# Fitting a nanobody to dipeptidase E

How does a binder cover a greasy patch surrounded by charges? This site on peptidase S51 dipeptidase E from Bifidobacterium poses that problem, with nonpolar side chains along its strands and aspartates and arginines nearby. Burying the first is generally favorable, while burying the second costs them their water.

The target sequence is: MKQLFLTSSFAEVADKVEDAAGDSLKGRTVAFIATANLPEESDWYVRDARKAFADLGCRIDELEISTADQDTIRKSLEEDELIYLSGGNTFFLLQELQKTGAGEQIKDQVNRGKLYIGESAGSVVTGPDIAYLEAMDPRSAAPDLTSTEGLNLVDFHPLPHYTEEPFAETNYQIIEQYRDSLPIVAITNSQVIRVCDRCLSIL

The starting nanobody is: QVQLQESGGGLVQAGGSLRLSCAASGSSFSTKYMGWYRQAPGKQRELVAVIFGSYTNYADSVKGRFTISRDNAKNTVYLQMDSLRPEDTAVYYCNADRVFFGGDSYWGQGTQVTVSS

This is the structural model for those sequences.
Amino acid sequence: MKQLFLTSSFAEVADKVEDAAGDSLKGRTVAFIATANLPEESDWYVRDARKAFADLGCRIDELEISTADQDTIRKSLEEDELIYLSGGNTFFLLQELQKTGAGEQIKDQVNRGKLYIGESAGSVVTGPDIAYLEAMDPRSAAPDLTSTEGLNLVDFHPLPHYTEEPFAETNYQIIEQYRDSLPIVAITNSQVIRVCDRCLSIL
Amino acid sequence: QVQLQESGGGLVQAGGSLRLSCAASGSSFSTKYMGWYRQAPGKQRELVAVIFGSYTNYADSVKGRFTISRDNAKNTVYLQMDSLRPEDTAVYYCNADRVFFGGDSYWGQGTQVTVSS
């Protein structure tokens, strides 16, 4: 059973994750992938997410896919009980997922029922294509990216930070440009897209 | 502009079934978000079921008893309501949204469902 918990700001909604998963996460291991943050100037949301998992009682396995060797990536994704991808630059994240093959491994694990938790960029990348995010994230951070095809874990396009400053104007522009051609699902910082196989809800 | 027209409501005995229909019309109707909400007297309007592409979601109180479906050719969404209970008595509203939870919402006028004991 495929399970995704897609957020704008994970720390703000972490209290919802155990109910959505149908079980406690205490003692569970999380493959904590903050790759999207690497080109960013600030990391406060990554630190907040790390604290949120610790407060849930999780054991954090820090996994930097851009530098880890292939055996480490494979072992962590296979053995850890949860997968988390942080916010940051979506195009850079996708580039690194493609270059390392971690994207296909994540898809395999999630399709086998491993819980995926995405934040901002980590939510967007699960869709069919990320090109719609160009107004929000600079594509220049990902000079080696050759395809904007996402992970295809969901068949809609997440749009995080809906109505939230400083993203509000950019979100409006994206919606105006794409709402008639793409199935967009927009969420605020306090909302979550929960996917459970063919069930979709906004928490 | 989208117009929504509900039909299929009525009076039914507990344990019975009804099928609600909501036909959508209007130019440029491209939204994939449609659903049913209900409002009992003195209560807030609550979600019953939503359909979006291949996804559905149901309120806990109706899971296993109600089924939402969509006929894209007729631009119509249906709510099959089985094993009806007196607590299901409400006005049922069809809803459509161009951007899920963030766009223009369109509502029908509602159809009454009354479940007698």

Residues are numbered sequentially along each chain, not by an antibody scheme. Every structure and binding outcome here comes from computation, not measurement. Each candidate carries mutations to the template, meaning the best design so far.

## CDR2 and the surface around target Asp155

How does a candidate with S54P and N57L, both in CDR2, fare against the template? It is predicted to fare about equally, so the template stays. Binder Ser54 hydrogen-bonds to target Asp155, whereas proline rests against target Arg198. At binder position 57, leucine trades asparagine's contact with target Cys199 for Leu200, Ser201 and Ile202. The new packing may offset the lost bond.

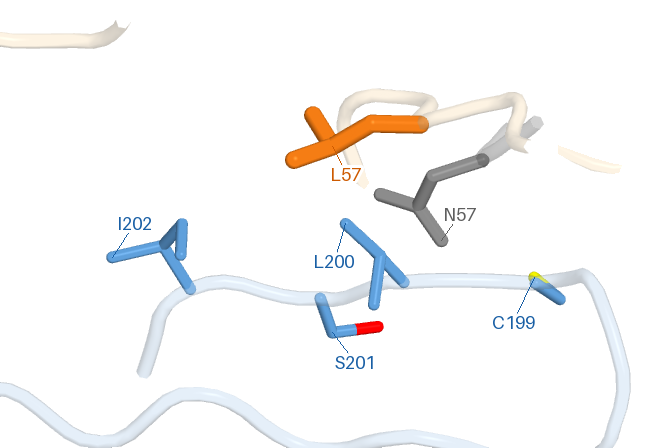
N57L beside target Cys199, Leu200, Ser201 and Ile202, with the old side chain gray, the new one orange and target residues blue. Dashes in these pictures mark polar contacts in a single prediction; the discussion ignores those that don't recur across predictions.

Are S54G and Y55E in CDR2, with G103K in CDR3, predicted to let the binder engage the target more strongly? No, weaker binding is predicted, and no reliable pose emerges. In the template, binder Tyr55 hydrogen-bonds to the backbone of target Asp155 and lies against Asp155, Phe156, Arg198 and Leu200, while binder Gly103 only grazes target Tyr162. Glutamate seems a poor substitute for that ring, but the mutations cannot be judged separately.

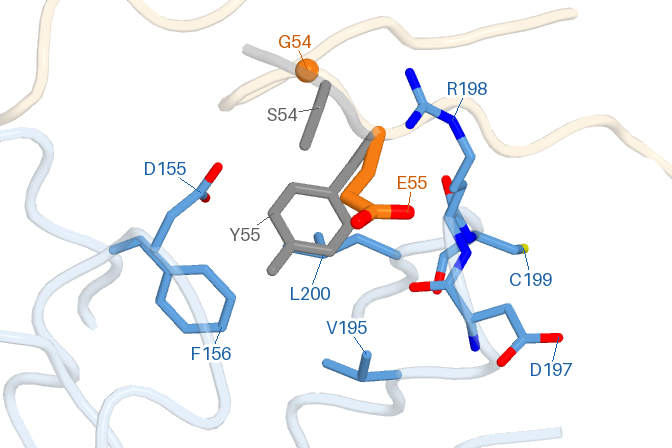
Y55E and S54G laid onto the template's pose, near target Asp155, Phe156, Arg198 and Leu200.

Is Y55R alone predicted to bind less well than the template? Yes, weaker binding is predicted. Its placement is uncertain, so its contacts cannot be read. Arginine is long and can donate hydrogen bonds, but it probably cannot replace an uncharged ring against target Phe156 and Leu200.

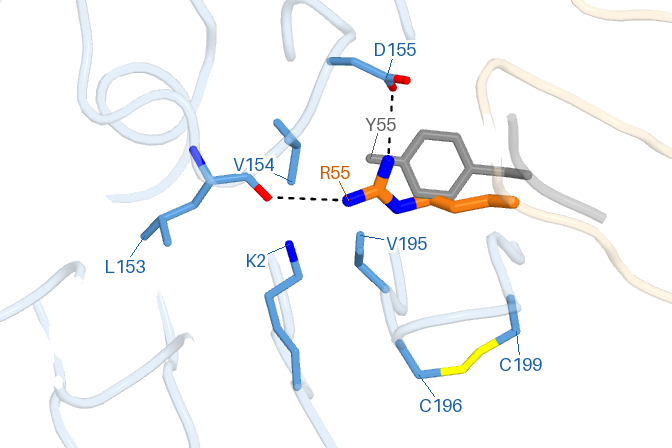
Y55R near target Val154, Asp155, Val195 and Cys199.

Does S30G in CDR1, together with G53Y and S54G in CDR2, raise predicted affinity, lower it or leave it unchanged? It raises predicted affinity, and this candidate becomes the template. The binder gives up serine hydrogen bonds to target Asp180 and Asp155. However, where Gly53 had no steady contact, Tyr53 packs against target Asp155 and Pro183 and makes a backbone hydrogen bond with Arg198. The added surface plausibly outweighs the losses, though no mutation is isolated.

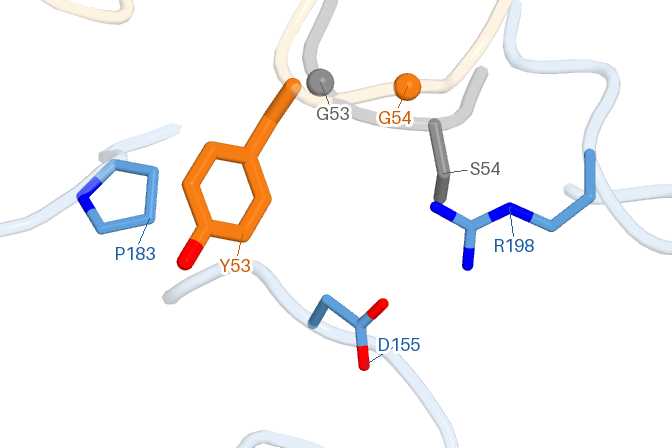
G53Y and S54G beside target Asp155, Pro183 and Arg198.

How does Y55T compare with this template? It is predicted to fare far worse, with no dependable pose. Threonine keeps a hydroxyl, but on a much shorter side chain. It probably cannot span the surface that binder Tyr55 covers across target Phe156, Arg198 and Leu200.

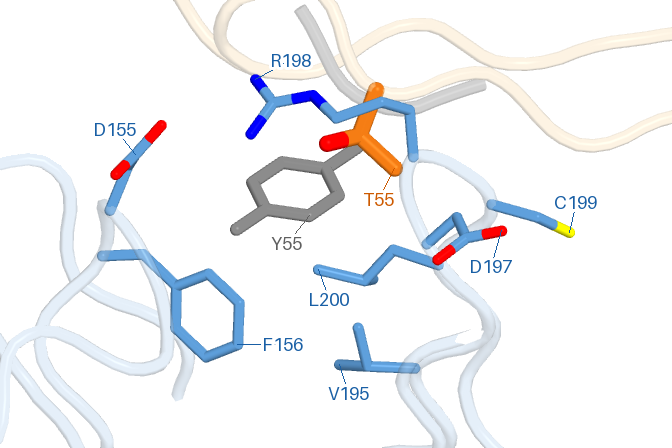
Y55T laid onto the template's pose, near target Asp155, Phe156, Arg198 and Leu200.

Will pairing K32N in CDR1 with Y55T give stronger predicted engagement than the template? No, modelled binding is much weaker and the pose is unresolved. Binder Lys32 forms a salt bridge with target Asp180, which neutral asparagine cannot make. Because Y55T is already so costly alone, we learn little about the lysine.

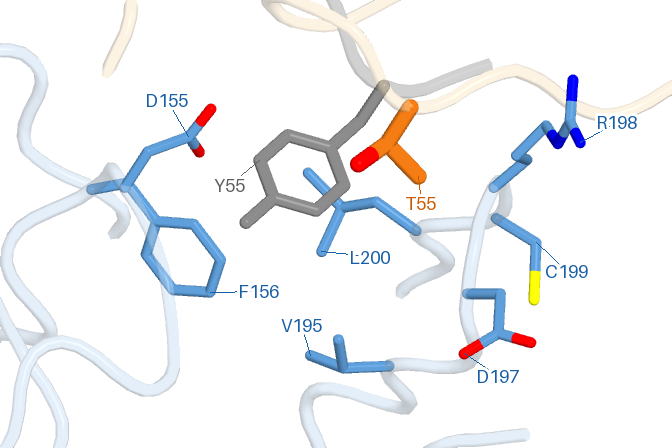
Y55T near target Asp155, Phe156, Arg198 and Leu200.

Should we expect F52W and T56S, both in CDR2, to weaken binding? Yes, a large drop is expected, and the binder has no clear placement. Binder Phe52 sits against target Phe156, Pro183 and Val185, where tryptophan may be too bulky. Binder Thr56 pairs backbone to backbone with target Arg198 and Leu200. Serine could do the same, but it favors an extended chain less, so either mutation might be responsible.

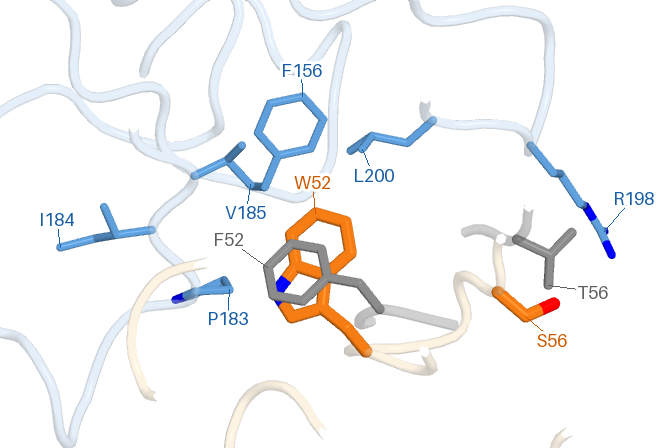
F52W and T56S near target Phe156, Pro183, Val185, Arg198 and Leu200.

Is Y55E with the CDR3 mutation F101Y enhancing, reducing or neutral for computed affinity? It is predicted to be sharply reducing, with no trustworthy pose. Binder Phe101 only brushes target Tyr162, Ala186 and Gln191. The likelier cause is the loss of binder Tyr55, especially as glutamate would bring a negative charge near target Asp155.

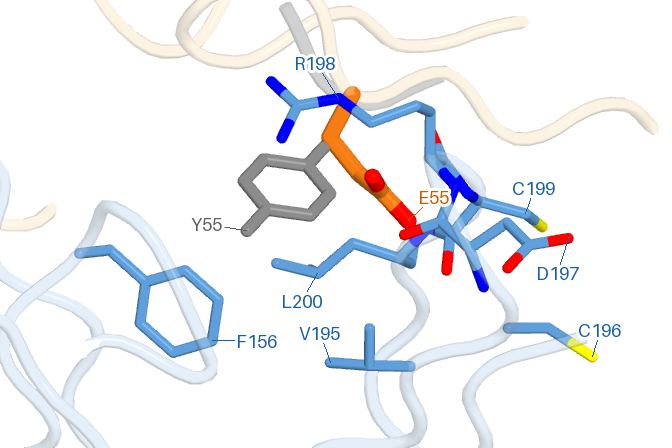
Y55E laid onto the template's pose, near target Phe156, Asp197, Arg198 and Leu200.

## CDR3, CDR2 and the target's strands

How does the CDR3 pair F100Y and F101M fare? It fares better in the prediction and becomes the template. Binder Tyr100 keeps phenylalanine's packing against target Val185, Leu200 and Ile202, and its backbone now hydrogen-bonds to those of Ile184 and Ala186. Binder Met101 settles onto target Ile202, replacing glancing contacts. The loop seems to sit better along the strand, although the credit cannot be divided.

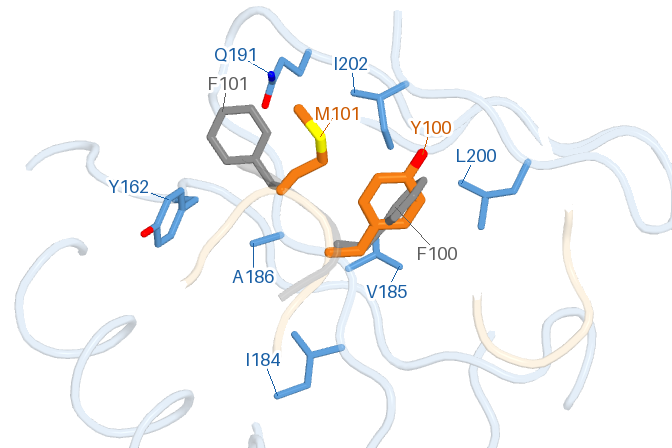
F100Y and F101M beside target Ile184, Val185, Ala186, Leu200 and Ile202.

Will Y53H and Y55R in CDR2, plus Y100I in CDR3, strengthen modelled engagement? No, computed binding is far weaker, and no convincing pose remains. Each mutation replaces a binder tyrosine that lies against the target, including Tyr55, which in this template also hydrogen-bonds to target Arg198. Y55R is unfavorable alone, so the other mutations' share is unknown.

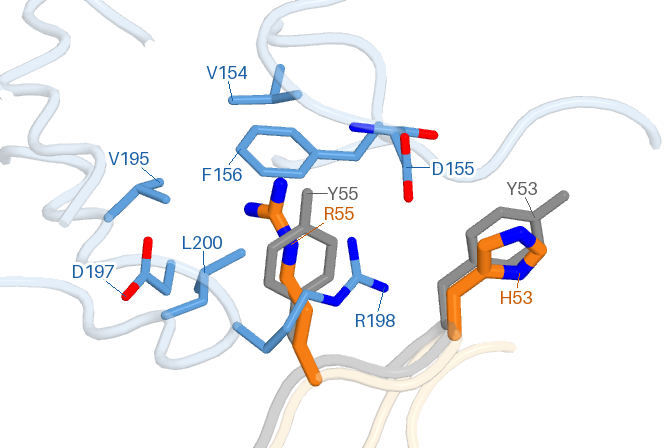
Y55R and Y53H laid onto the template's pose, near target Asp155, Phe156, Arg198 and Leu200.

Is weaker binding predicted for G54S, which restores the original CDR2 serine? Yes, it is predicted to bind less well than the template. Binder Gly54 hardly reaches target Arg198, whereas serine hydrogen-bonds to target Asp155 and makes a backbone hydrogen bond with Arg198. These contacts do not explain the decline. Perhaps glycine better suits the turn once Tyr53 is beside it.

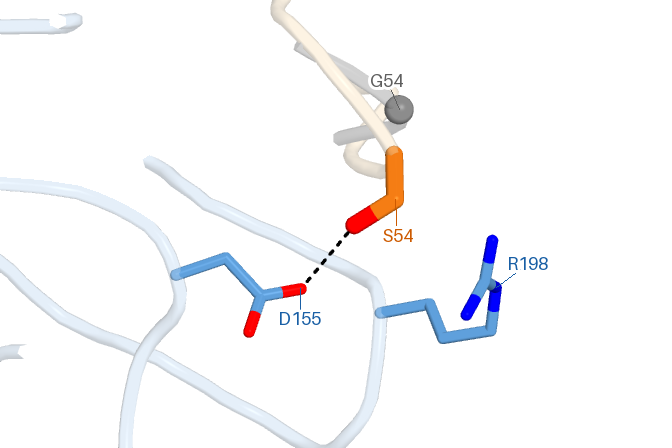
G54S beside target Asp155 and Arg198.

Does D97A in CDR3 count as enhancing, reducing or neutral? It is affinity-enhancing in the model, and the template adopts it. Neither aspartate nor alanine steadily touches the target, so contacts offer no explanation. An indirect effect on the loop's shape or the binder's charge is possible.

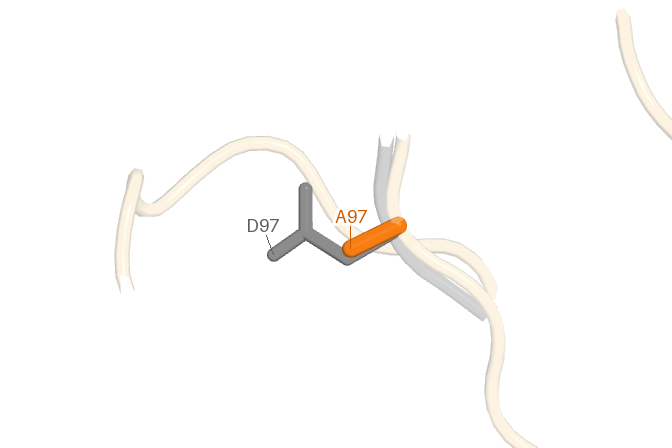
D97A, with no target residue close enough to be drawn.

## The three loops across the site

How does a candidate with T31I in CDR1 and N57D in CDR2 fare? It is predicted to fare better, and both mutations are carried forward. Binder Asp57 keeps asparagine's packing against target Leu200 and Ser201 and adds a hydrogen bond to Ser201, a natural partner for a carboxylate.

Binder Ile31 loses threonine's faint contact with target Pro183, yet its neighbors gain: Phe29 meets target Asp180, and Lys32 packs against Pro183 and hydrogen-bonds to the Arg179 backbone. Binder Tyr53 loses its backbone bond with target Arg198. The benefit could come from either loop.

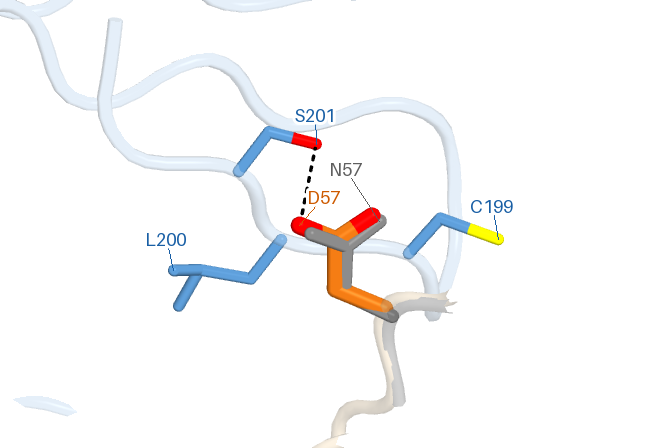
N57D beside target Cys199, Leu200 and Ser201.

Is V99P in CDR3 expected to make the binder engage more strongly? No, it is predicted to engage far less strongly, without a settled pose. Binder Val99 packs against target Arg179 and Ile184. Proline is also nonpolar, but it restricts the backbone and lacks an amide hydrogen, which probably disturbs the strand pairing at neighboring Tyr100.

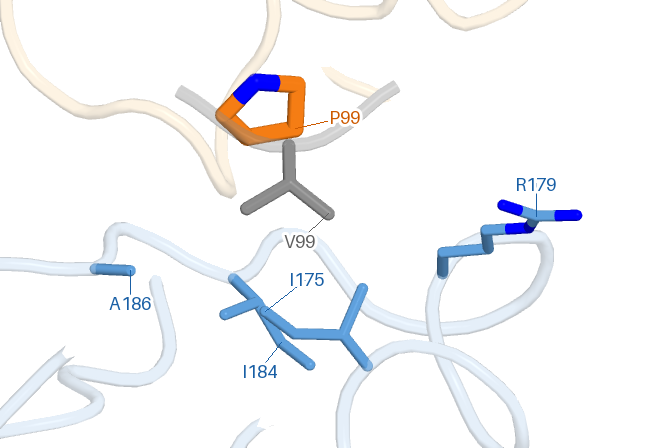
V99P near target Ile175, Arg179, Ile184 and Ala186.

Is a candidate with Y55I and T56I in CDR2, plus G103N in CDR3, expected to bind less well? Yes, much weaker binding is expected, and the pose is uncertain. Isoleucine offers a nonpolar surface but neither the ring nor the hydroxyl of binder Tyr55. That loss fits the earlier candidates, although effects on the backbone pairing of binder Thr56, or at Gly103 near target Tyr162, cannot be excluded.

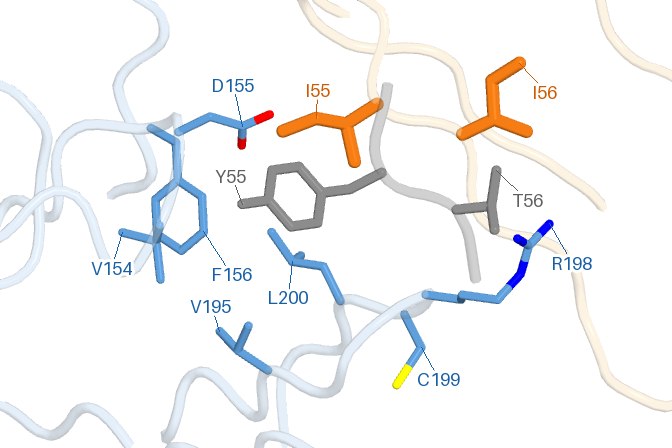
Y55I and T56I near target Asp155, Phe156, Arg198 and Leu200.

Does Y53A in CDR2 with Y100F in CDR3 enhance, reduce or preserve modelled affinity? It reduces predicted affinity. Binder Ala53 still touches target Pro183 and regains the backbone bond with Arg198, but loses the packing against Asp155. Binder Phe100 keeps tyrosine's packing and backbone pairing, so those do not require the hydroxyl. Elsewhere, binder Lys32 and Gly102 lose hydrogen bonds to target Arg179 and Tyr162. Shrinking position 53 is a plausible cause, though it is not tested alone.

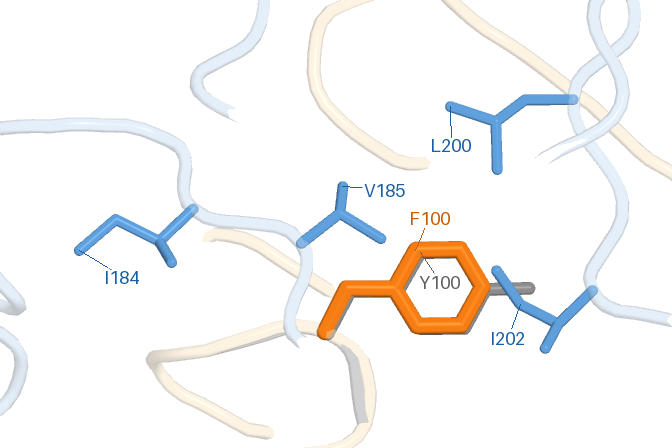
Y100F beside target Ile184, Val185, Leu200 and Ile202.

How does F52I in CDR2 with M101H in CDR3 compare with the template? It fares far worse in the model. Binder Phe52 covers target Phe156, Pro183, Val185 and Leu200, whereas isoleucine only skims the last two, and binder Tyr55 loses its hydrogen bond to target Arg198. Binder His101 still packs against target Ile202. The contacts point toward position 52, though the more polar histidine may contribute.

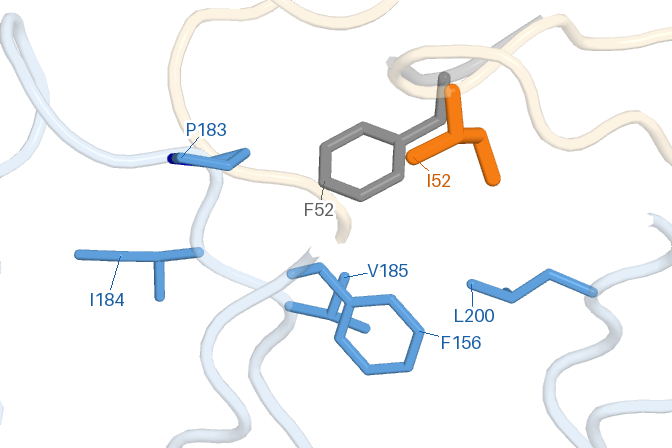
F52I beside target Phe156, Pro183, Val185 and Leu200.

Will F29Y in CDR1 give stronger computed engagement? No, predicted binding is about the same, and the template keeps phenylalanine. Either ring lies against target Asp180, and the added hydroxyl finds no hydrogen-bond partner on the target.

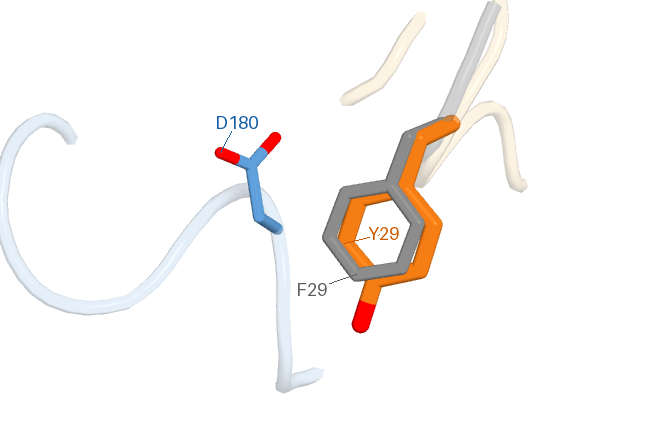
F29Y beside target Asp180.

## What this target wants

The best design overall carries S30G, T31I, G53Y, S54G, N57D, D97A, F100Y and F101M. It is predicted to bind far better than the starting nanobody, with a confidently modelled interface.

Its sequence is: QVQLQESGGGLVQAGGSLRLSCAASGSSFGIKYMGWYRQAPGKQRELVAVIFYGYTDYADSVKGRFTISRDNAKNTVYLQMDSLRPEDTAVYYCNAARVYMGGDSYWGQGTQVTVSS

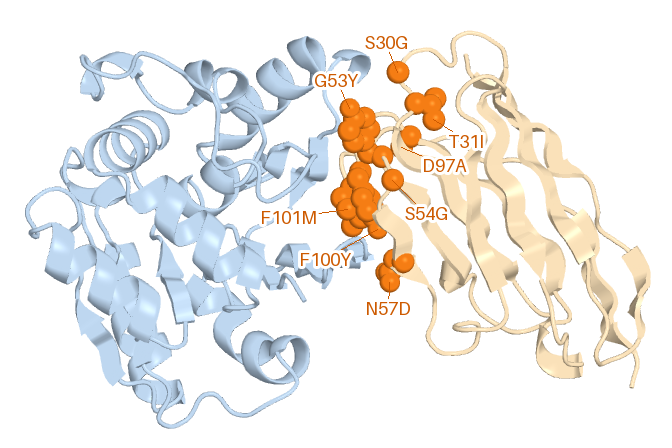
The final complex, with the target pale blue, the binder pale orange and side chains that differ from the start as orange spheres.

The predictions favor aromatic side chains over the target's nonpolar patch. Binder Tyr55 has the strongest support, combining packing on target Phe156 and Leu200 with hydrogen bonds to Asp155 and Arg198. Binder Phe52 and a ring at position 100 cover target Val185 and Leu200. Tyr53 extends the covered surface and Met101 meets target Ile202, though both are supported only in combination with other mutations.

Backbone pairing appears to hold these side chains in place, joining binder Thr56 to target Arg198 and Leu200, and binder Tyr100 to target Ile184 and Ala186. Around that core, the favored design has Asp57 bonding to target Ser201 and Lys32 reaching Arg179 and Asp180. It also prefers Gly54 to serine and Ala97 to aspartate, for reasons the contacts do not show.

The predictions argue against charged, short or aliphatic replacements for binder Tyr55, against proline at position 99 and, less certainly, against a larger or smaller side chain at position 52. An extra hydrogen bond is no guarantee of better predicted binding here, and preserving the aromatic packing and paired backbones is the safer course.